The starting design is a 123-residue nanobody (VHH), modelled against peptidyl-tRNA hydrolase with all three CDRs and one framework residue in contact.

Target sequence: MDYKQVILVREDLKLTRGKMSAQASHASVGAVLKSHKDDIKKWQDCGMKKVVLKVKDLAELYSYKQKAEDAGLVCMLIIDAGHTHLEPNTVTCLGIGPDKVEKIDKVTGGLPLVN

Starting nanobody: EVQLVESGGGVVQPGGSLRLSCAASGFTFSKHLMYWYRQAAGIERELIASIGGNGEAAYVDSVKGRFTISRDNSENTMYLQMNSLRAEDTGLYYCASEPVGGGVYITGRDRYWGQGTLVTVSS

All structures and outcomes here are computed, and statements about binding reflect predicted interface quality with no experiment behind them. Numbering runs sequentially along each chain and follows no antibody scheme.

The nanobody covers a target helix and a neighbouring strand. On the helix, binder Leu33, Tyr35, Ser50 and Ala58 gather around target Tyr62, while framework Tyr37 hydrogen-bonds to target Gln66. Along the strand, CDR3 residues Val104 and Ile106 pair backbone to backbone with target Ile79 and Leu77. Salt bridges join binder Glu56, Glu98 and Arg111 to target Arg10, Lys65 and Glu69, respectively. Each variant is built on the best design so far, called the parent, and compared with it.

Variant Tyr105Leu is classed as affinity-reducing in the prediction. The parent's CDR3 tyrosine rests against target Met76, and with leucine the nanobody has no reliable pose. Aromatic rings pair well with methionine, so a smaller aliphatic side chain may cover this part of the strand poorly. Tyr105 stays.

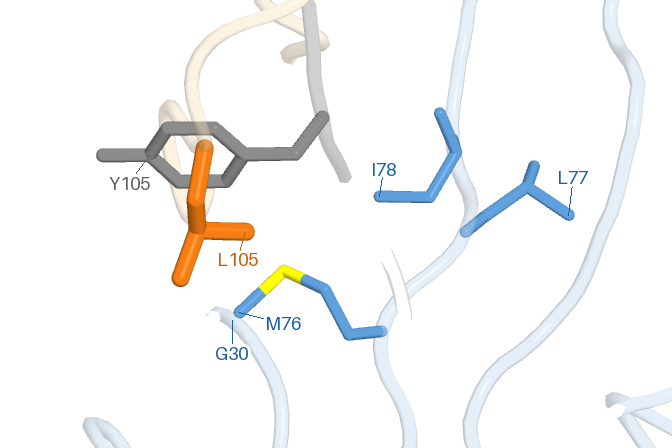
Tyr105Leu laid onto the parent's pose near target Gly30, Met76, Leu77 and Ile78, with the old side chain gray, the new one orange and target residues blue. These views use one predicted model apiece and draw its polar contacts as dashes; a bond that most other predictions lack is treated as absent in the text.

If Thr107Ser is tested, it should come out behind the parent. Binder Thr107 hydrogen-bonds through its backbone to target Lys34, and the serine variant cannot be placed with confidence. Serine offers the same backbone, which suggests that threonine's methyl group matters for packing or for the shape of the loop.

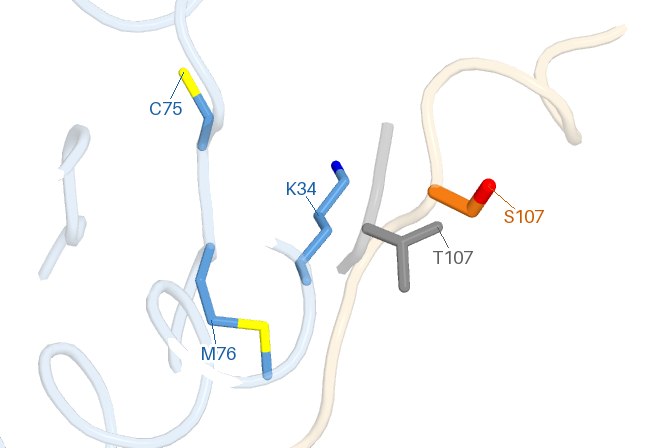
Thr107Ser beside target Lys34, Cys75 and Met76.

Val104Leu with Ile106Val gives a binder likely tighter than the parent. Both CDR3 positions keep their backbone hydrogen bonds, 104 to target Ile79 and 106 to target Leu77. The smaller Val106 still lies against Leu77 but no longer reaches Ile79. These contacts do not explain the gain, and neither mutation can be credited alone. The pair is carried forward as the new parent.

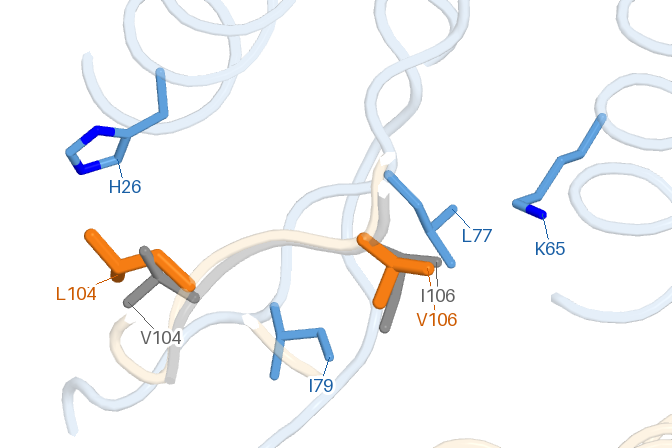
Val104Leu and Ile106Val among target His26, Lys65, Leu77 and Ile79.

Variant Leu104Tyr with Arg109Trp is predicted to be affinity-neutral. Binder Tyr104 keeps the backbone bond to target Ile79 and adds contact with target His26. Binder Arg109 leans on target Lys34 and hydrogen-bonds to its backbone, whereas tryptophan lies against target Leu73 and Val74. New packing may roughly offset the lost polar contact. The parent is retained.

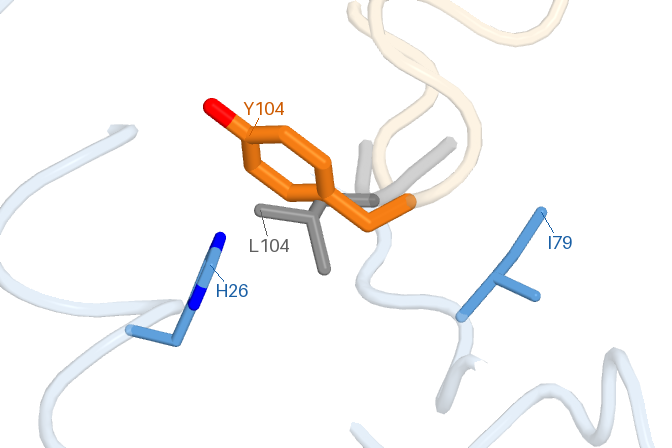
Leu104Tyr with target His26 and Ile79.

Asn54Phe with Leu104Ile should come out far behind the parent. In CDR2, Asn54 hydrogen-bonds to the backbone of target Pro88 and Asn89, while binder Leu104 pairs with target Ile79. The variant has no dependable pose. A phenyl ring cannot replace an amide's hydrogen bonds, which makes position 54 a plausible cause, though the pair does not isolate it.

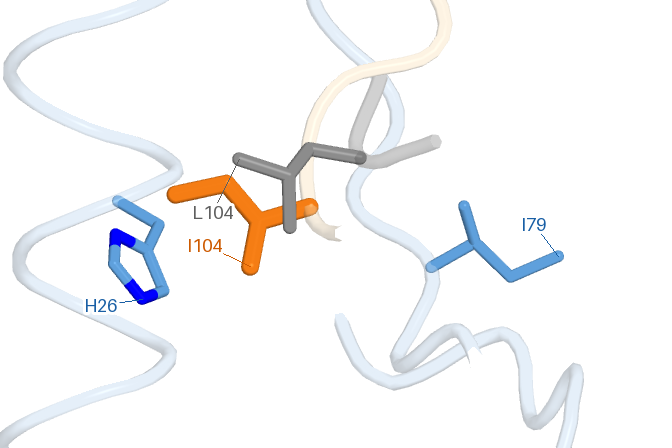
Leu104Ile next to target His26 and Ile79.

With Ala58Val and Gly108Tyr, the binder is likely much looser than the parent. Binder Ala58 fits against Leu58, Ala59 and Tyr62 of the target helix, and binder Gly108 only grazes target Glu69. Once both are enlarged, the placement of the nanobody becomes uncertain. Valine may crowd the helix, or CDR3 may need glycine's backbone freedom.

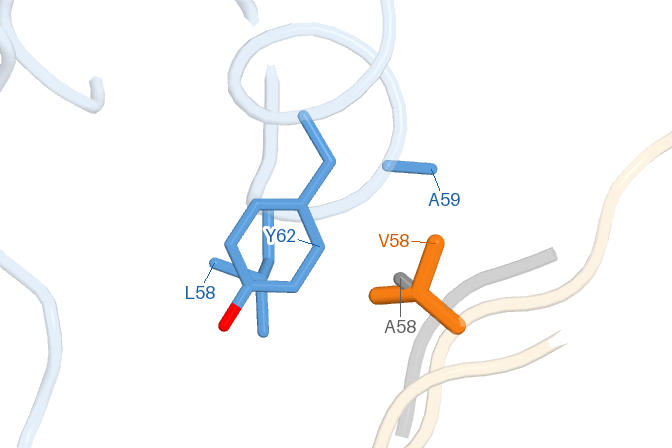
Binder Ala58Val facing target Leu58, Ala59 and Tyr62.

Variant Thr107Tyr is predicted to be strongly affinity-enhancing. In this parent, binder Thr107 sits against target Lys34 and Met76, and tyrosine keeps both partners. Its ring probably covers the methionine and the aliphatic stem of the lysine more fully. Elsewhere, binder Leu104 gains contact with target His26, and binder Glu44 comes near target Asp70, a pairing of like charges that seems to be tolerated. This variant becomes the parent.

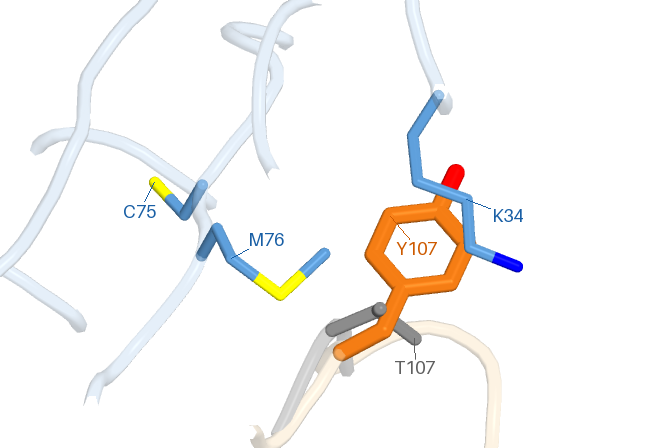
Thr107Tyr beside target Lys34, Cys75 and Met76.

If Asn54Thr and Leu104Phe are tested together, they should fall well behind the parent. Binder Phe104 keeps leucine's contacts with target His26 and Ile79. Binder Thr54, however, loses the hydrogen bonds to the backbone of target Pro88 and Asn89 and only brushes them. The likelier explanation is that threonine, although polar, lacks asparagine's reach.

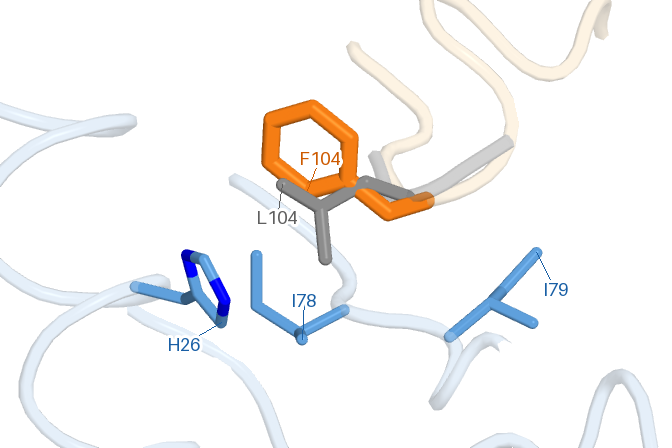
Leu104Phe with target His26, Ile78 and Ile79.

Tyr35Val gives a binder likely far looser than the parent. The CDR1 tyrosine lies against target Tyr62, while valine finds no lasting contact and the nanobody shifts. Binder Leu33 moves from target Ile79 to Tyr62, and binder Glu98 and Val100 gain packing against target Lys65 and Leu77. Hydrogen bonds from binder Tyr37 to target Gln66 and from binder Asn54 to target Asn89 are lost. The large ring at 35 appears to set the seating of the wider interface.

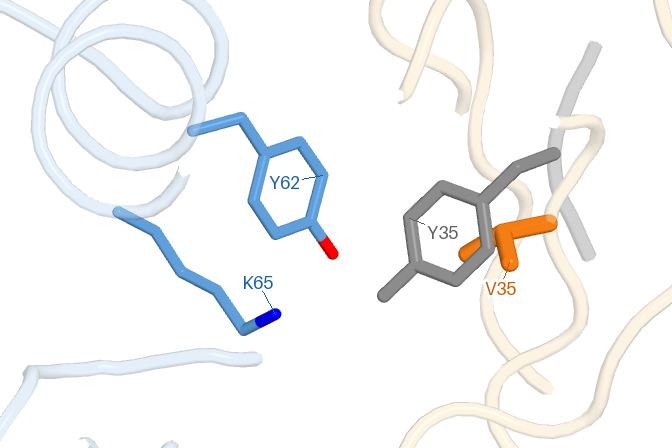
Tyr35Val near target Tyr62 and Lys65.

Variant Tyr35Thr with Val106Trp is computed to be strongly affinity-reducing. In the parent, these positions meet target Tyr62 and Leu77, and the variant yields no trustworthy pose. Threonine removes the ring from the helix contact, while tryptophan may be too bulky for the strand pairing. Either could account for the result.

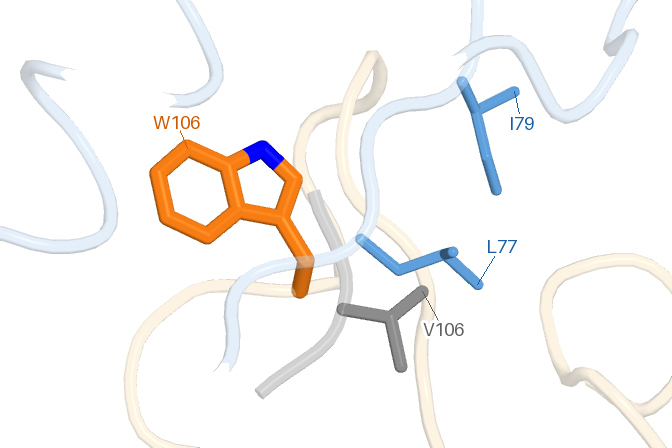
Val106Trp laid onto the parent's pose, with target Leu77 and Ile79.

Gly53Thr with Leu104Ile should come out ahead of the parent. Binder Gly53 has no stable target contact, and threonine there just reaches target Asn89. Binder Ile104 retains the contact with target His26 and the backbone bond to Ile79, while binder Leu33 loses its own contact with Ile79. The contacts offer no clear reason for the gain, although the β-branched side chains might steady their loops. Both mutations pass into the new parent.

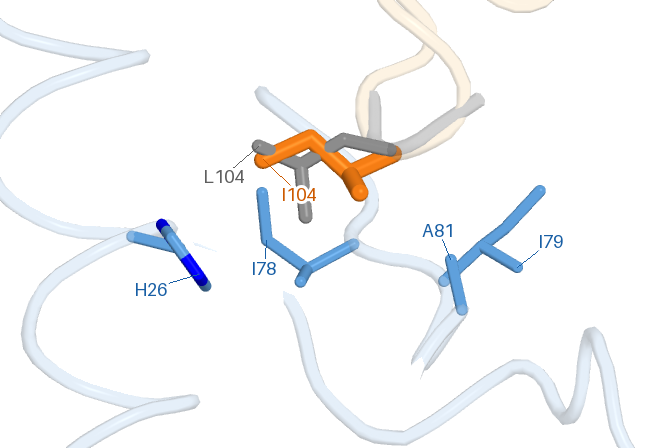
Leu104Ile among target His26, Ile78, Ile79 and Ala81.

With Val106Glu, the binder is likely much looser than the parent. Binder Val106 both touches target Leu77 and pairs with its backbone, and glutamate does neither. The pose moves, bringing binder Leu33 onto Leu77, and binder Ile104 loses target His26 and its bond to Ile79. A charge on this hydrophobic patch is probably costly enough to undo the strand pairing.

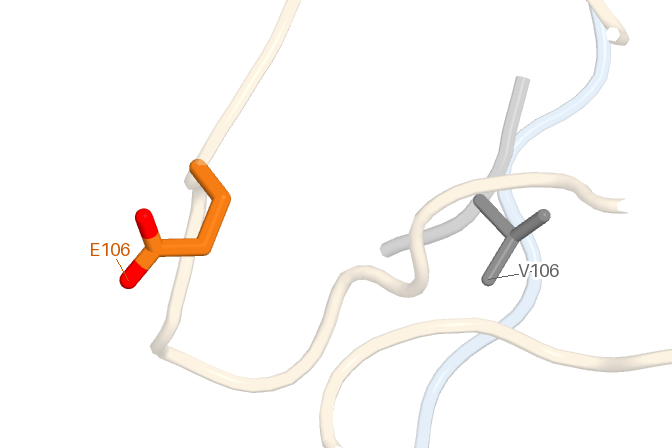
Val106Glu with the parent laid onto the new pose, where no target residue is close enough to draw.

Variant Val106Phe with Tyr107Trp is predicted to be strongly affinity-reducing. Binder Phe106 leaves target Leu77 for Lys34, and Trp107 holds neither of tyrosine's partners, target Lys34 and Met76. Binder Ile104 also loses its backbone bond to target Ile79, and binder Tyr105 comes off Met76. The combined bulk seems to pull CDR3 away from the strand, so hydrophobic character alone is probably not enough here.

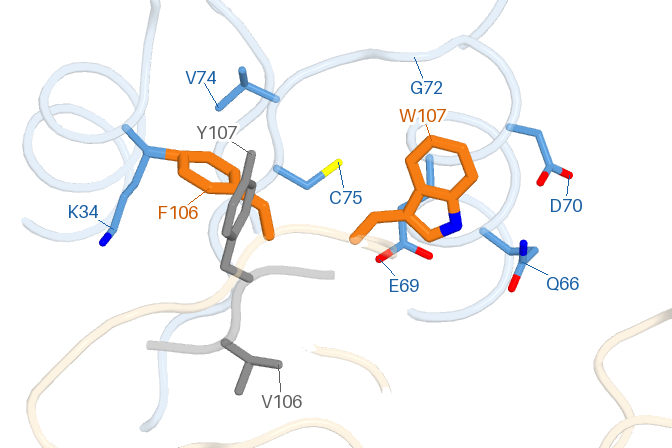
Val106Phe and Tyr107Trp with the parent laid onto the new pose, near target Lys34, Gln66, Glu69, Asp70, Gly72, Val74 and Cys75.

If Ser50Val and Asn54Pro are tested together, they should trail the parent by a wide margin. Binder Val50 still meets target Tyr62. Binder Pro54 still touches target Asn89 but cannot donate the hydrogen bonds to the Pro88 and Asn89 backbone. A new backbone bond from binder Thr53 to Asn89 and contact between binder Leu33 and Tyr62 do not compensate. Loss of the amide is again a plausible cause, though valine may contribute.

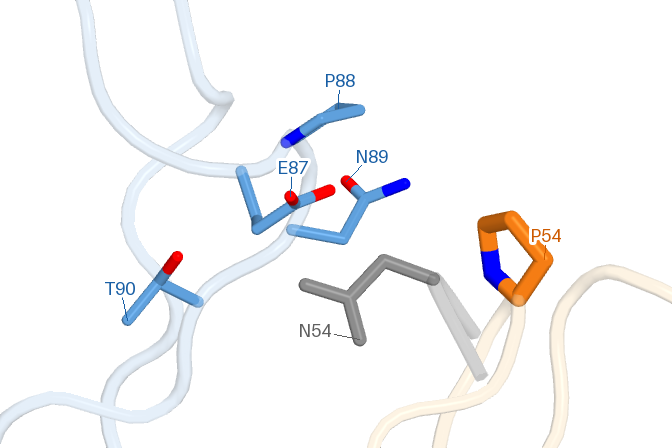
Asn54Pro beside target Glu87, Pro88, Asn89 and Thr90.

Arg111Asn gives a binder likely far looser than the parent. The CDR3 arginine forms a salt bridge with target Glu69 while lying near the positive charge of target Lys65. The shorter, neutral asparagine makes no consistent contact. The bridge appears to be worth much more than any relief from that repulsion.

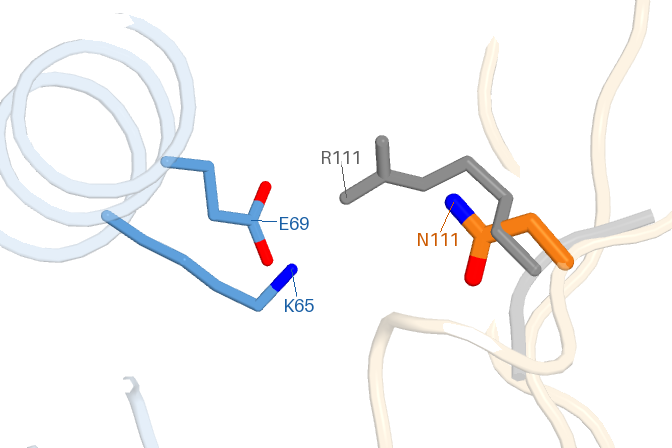
Arg111Asn opposite target Lys65 and Glu69.

Variant Glu56Tyr with Glu98Trp is classed as strongly affinity-reducing in the prediction. Binder Glu56 bridges to target Arg10 and rests on target Leu58, and binder Glu98 bridges to target Lys65. With aromatics at both positions, no convincing pose emerges. The lost charge pairing is a likely reason, but it cannot be separated from the added bulk.

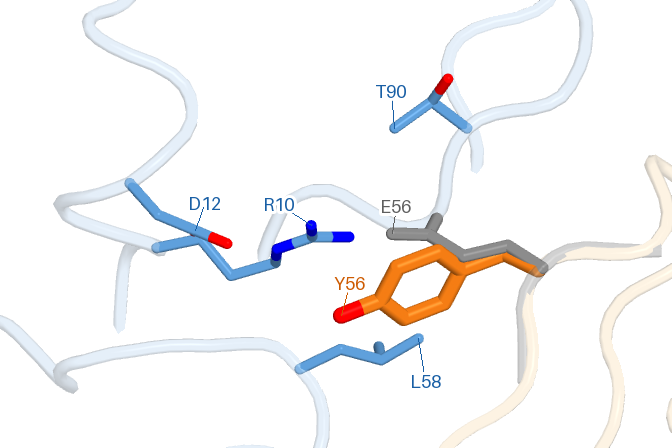
Glu56Tyr laid onto the parent's pose, with target Arg10, Asp12, Leu58 and Thr90.

Tyr35Phe with Gly103Asn should come out behind the parent. Binder Phe35 keeps the contact with target Tyr62. Binder Asn103 skims target Ile79 and Ala81 as glycine does, but no longer Asn89. Binder Arg109 gains a hydrogen bond to the backbone of target Gly72, and binder Arg111 gains one to target Gln66, so the contacts leave the decline unexplained. The tyrosine hydroxyl or the glycine's flexibility may matter.

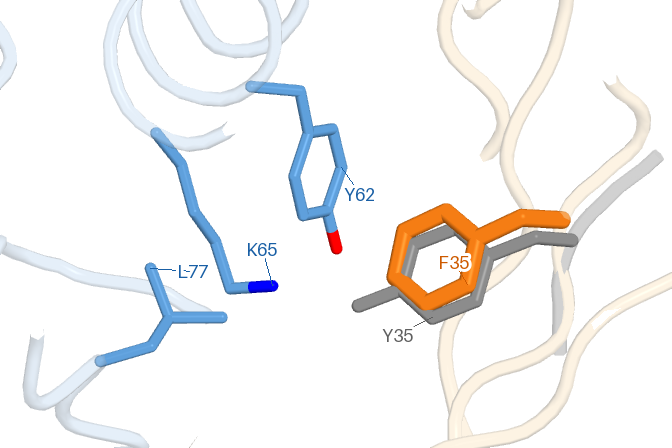
Tyr35Phe near target Tyr62, Lys65 and Leu77.

With Glu56Tyr and Ile104Thr, the binder is likely much looser than the parent. The mutations remove the carboxylate that pairs with target Arg10 and put a smaller, more polar side chain where isoleucine meets target His26. The resulting pose is too uncertain to read. Both variants carrying Glu56Tyr fare badly, which points toward the salt bridge, although neither tests it alone.

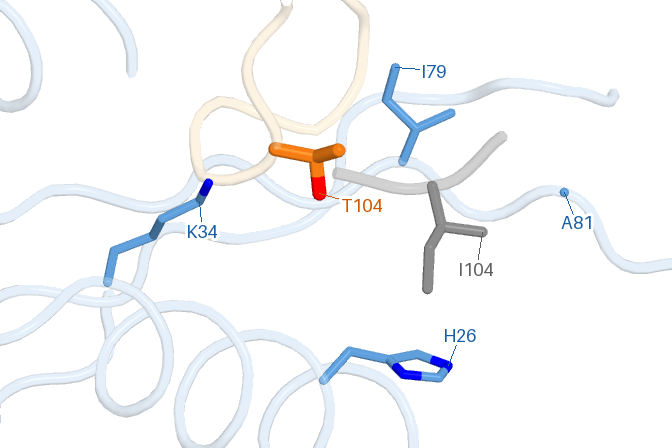
Ile104Thr laid onto the parent's pose, with target His26, Lys34, Ile79 and Ala81.

Variant Tyr107Lys is predicted to be strongly affinity-reducing. Binder Tyr107 lies across target Lys34 and Met76, while lysine settles on neither. It lacks the ring's flat surface, and its charge is probably repelled by Lys34. The parent is retained.

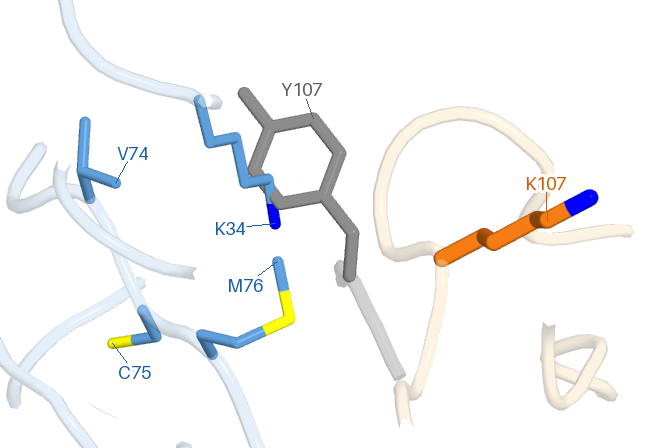
Tyr107Lys beside target Lys34, Val74, Cys75 and Met76.

The best design overall is the parent formed by Gly53Thr with Leu104Ile. It differs from the start by Gly53Thr, Val104Ile, Ile106Val and Thr107Tyr. Its interface is modelled with confidence, and its predicted binding ranks far above that of the starting design.

Final nanobody: EVQLVESGGGVVQPGGSLRLSCAASGFTFSKHLMYWYRQAAGIERELIASIGTNGEAAYVDSVKGRFTISRDNSENTMYLQMNSLRAEDTGLYYCASEPVGGGIYVYGRDRYWGQGTLVTVSS

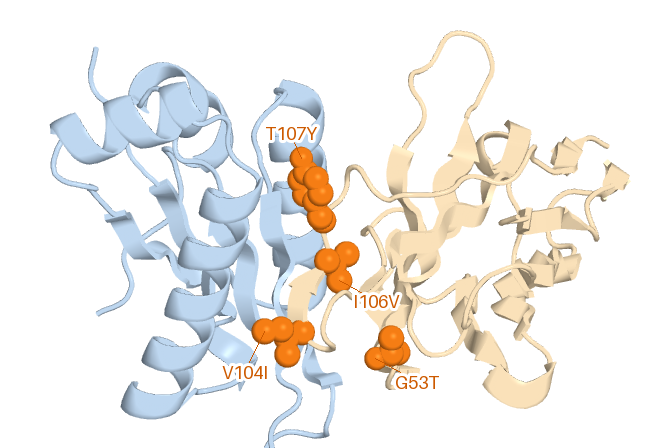
The whole final complex, with the target pale blue, the binder pale orange and the side chains that differ from the start as orange spheres.

Against this target, the predictions favor a CDR3 that pairs its backbone with target Leu77 and Ile79 and covers the nearby hydrophobic surface. Binder position 106 suits a compact hydrophobic residue such as valine. Position 104 appears more tolerant, with isoleucine against target His26 in the best design. Tyrosine is favored at binder 105 and 107, both on target Met76, and Tyr107, which also covers target Lys34, is the one gain traced to a single mutation.

On the helix, the predictions favor binder Tyr35 against target Tyr62, with small residues kept at binder 50 and 58 and binder Tyr37 bonded to target Gln66. Around this core, they favor binder Asn54 for the backbone of target Pro88 and Asn89, and binder Glu56, Glu98 and Arg111 opposite target Arg10, Lys65 and Glu69. Of these surrounding polar residues, only Arg111 is tested alone. The predictions argue against a negative charge or a large ring at 106, serine or lysine at 107, a small side chain at 35, and the loss of the amide at 54 or of the salt bridges.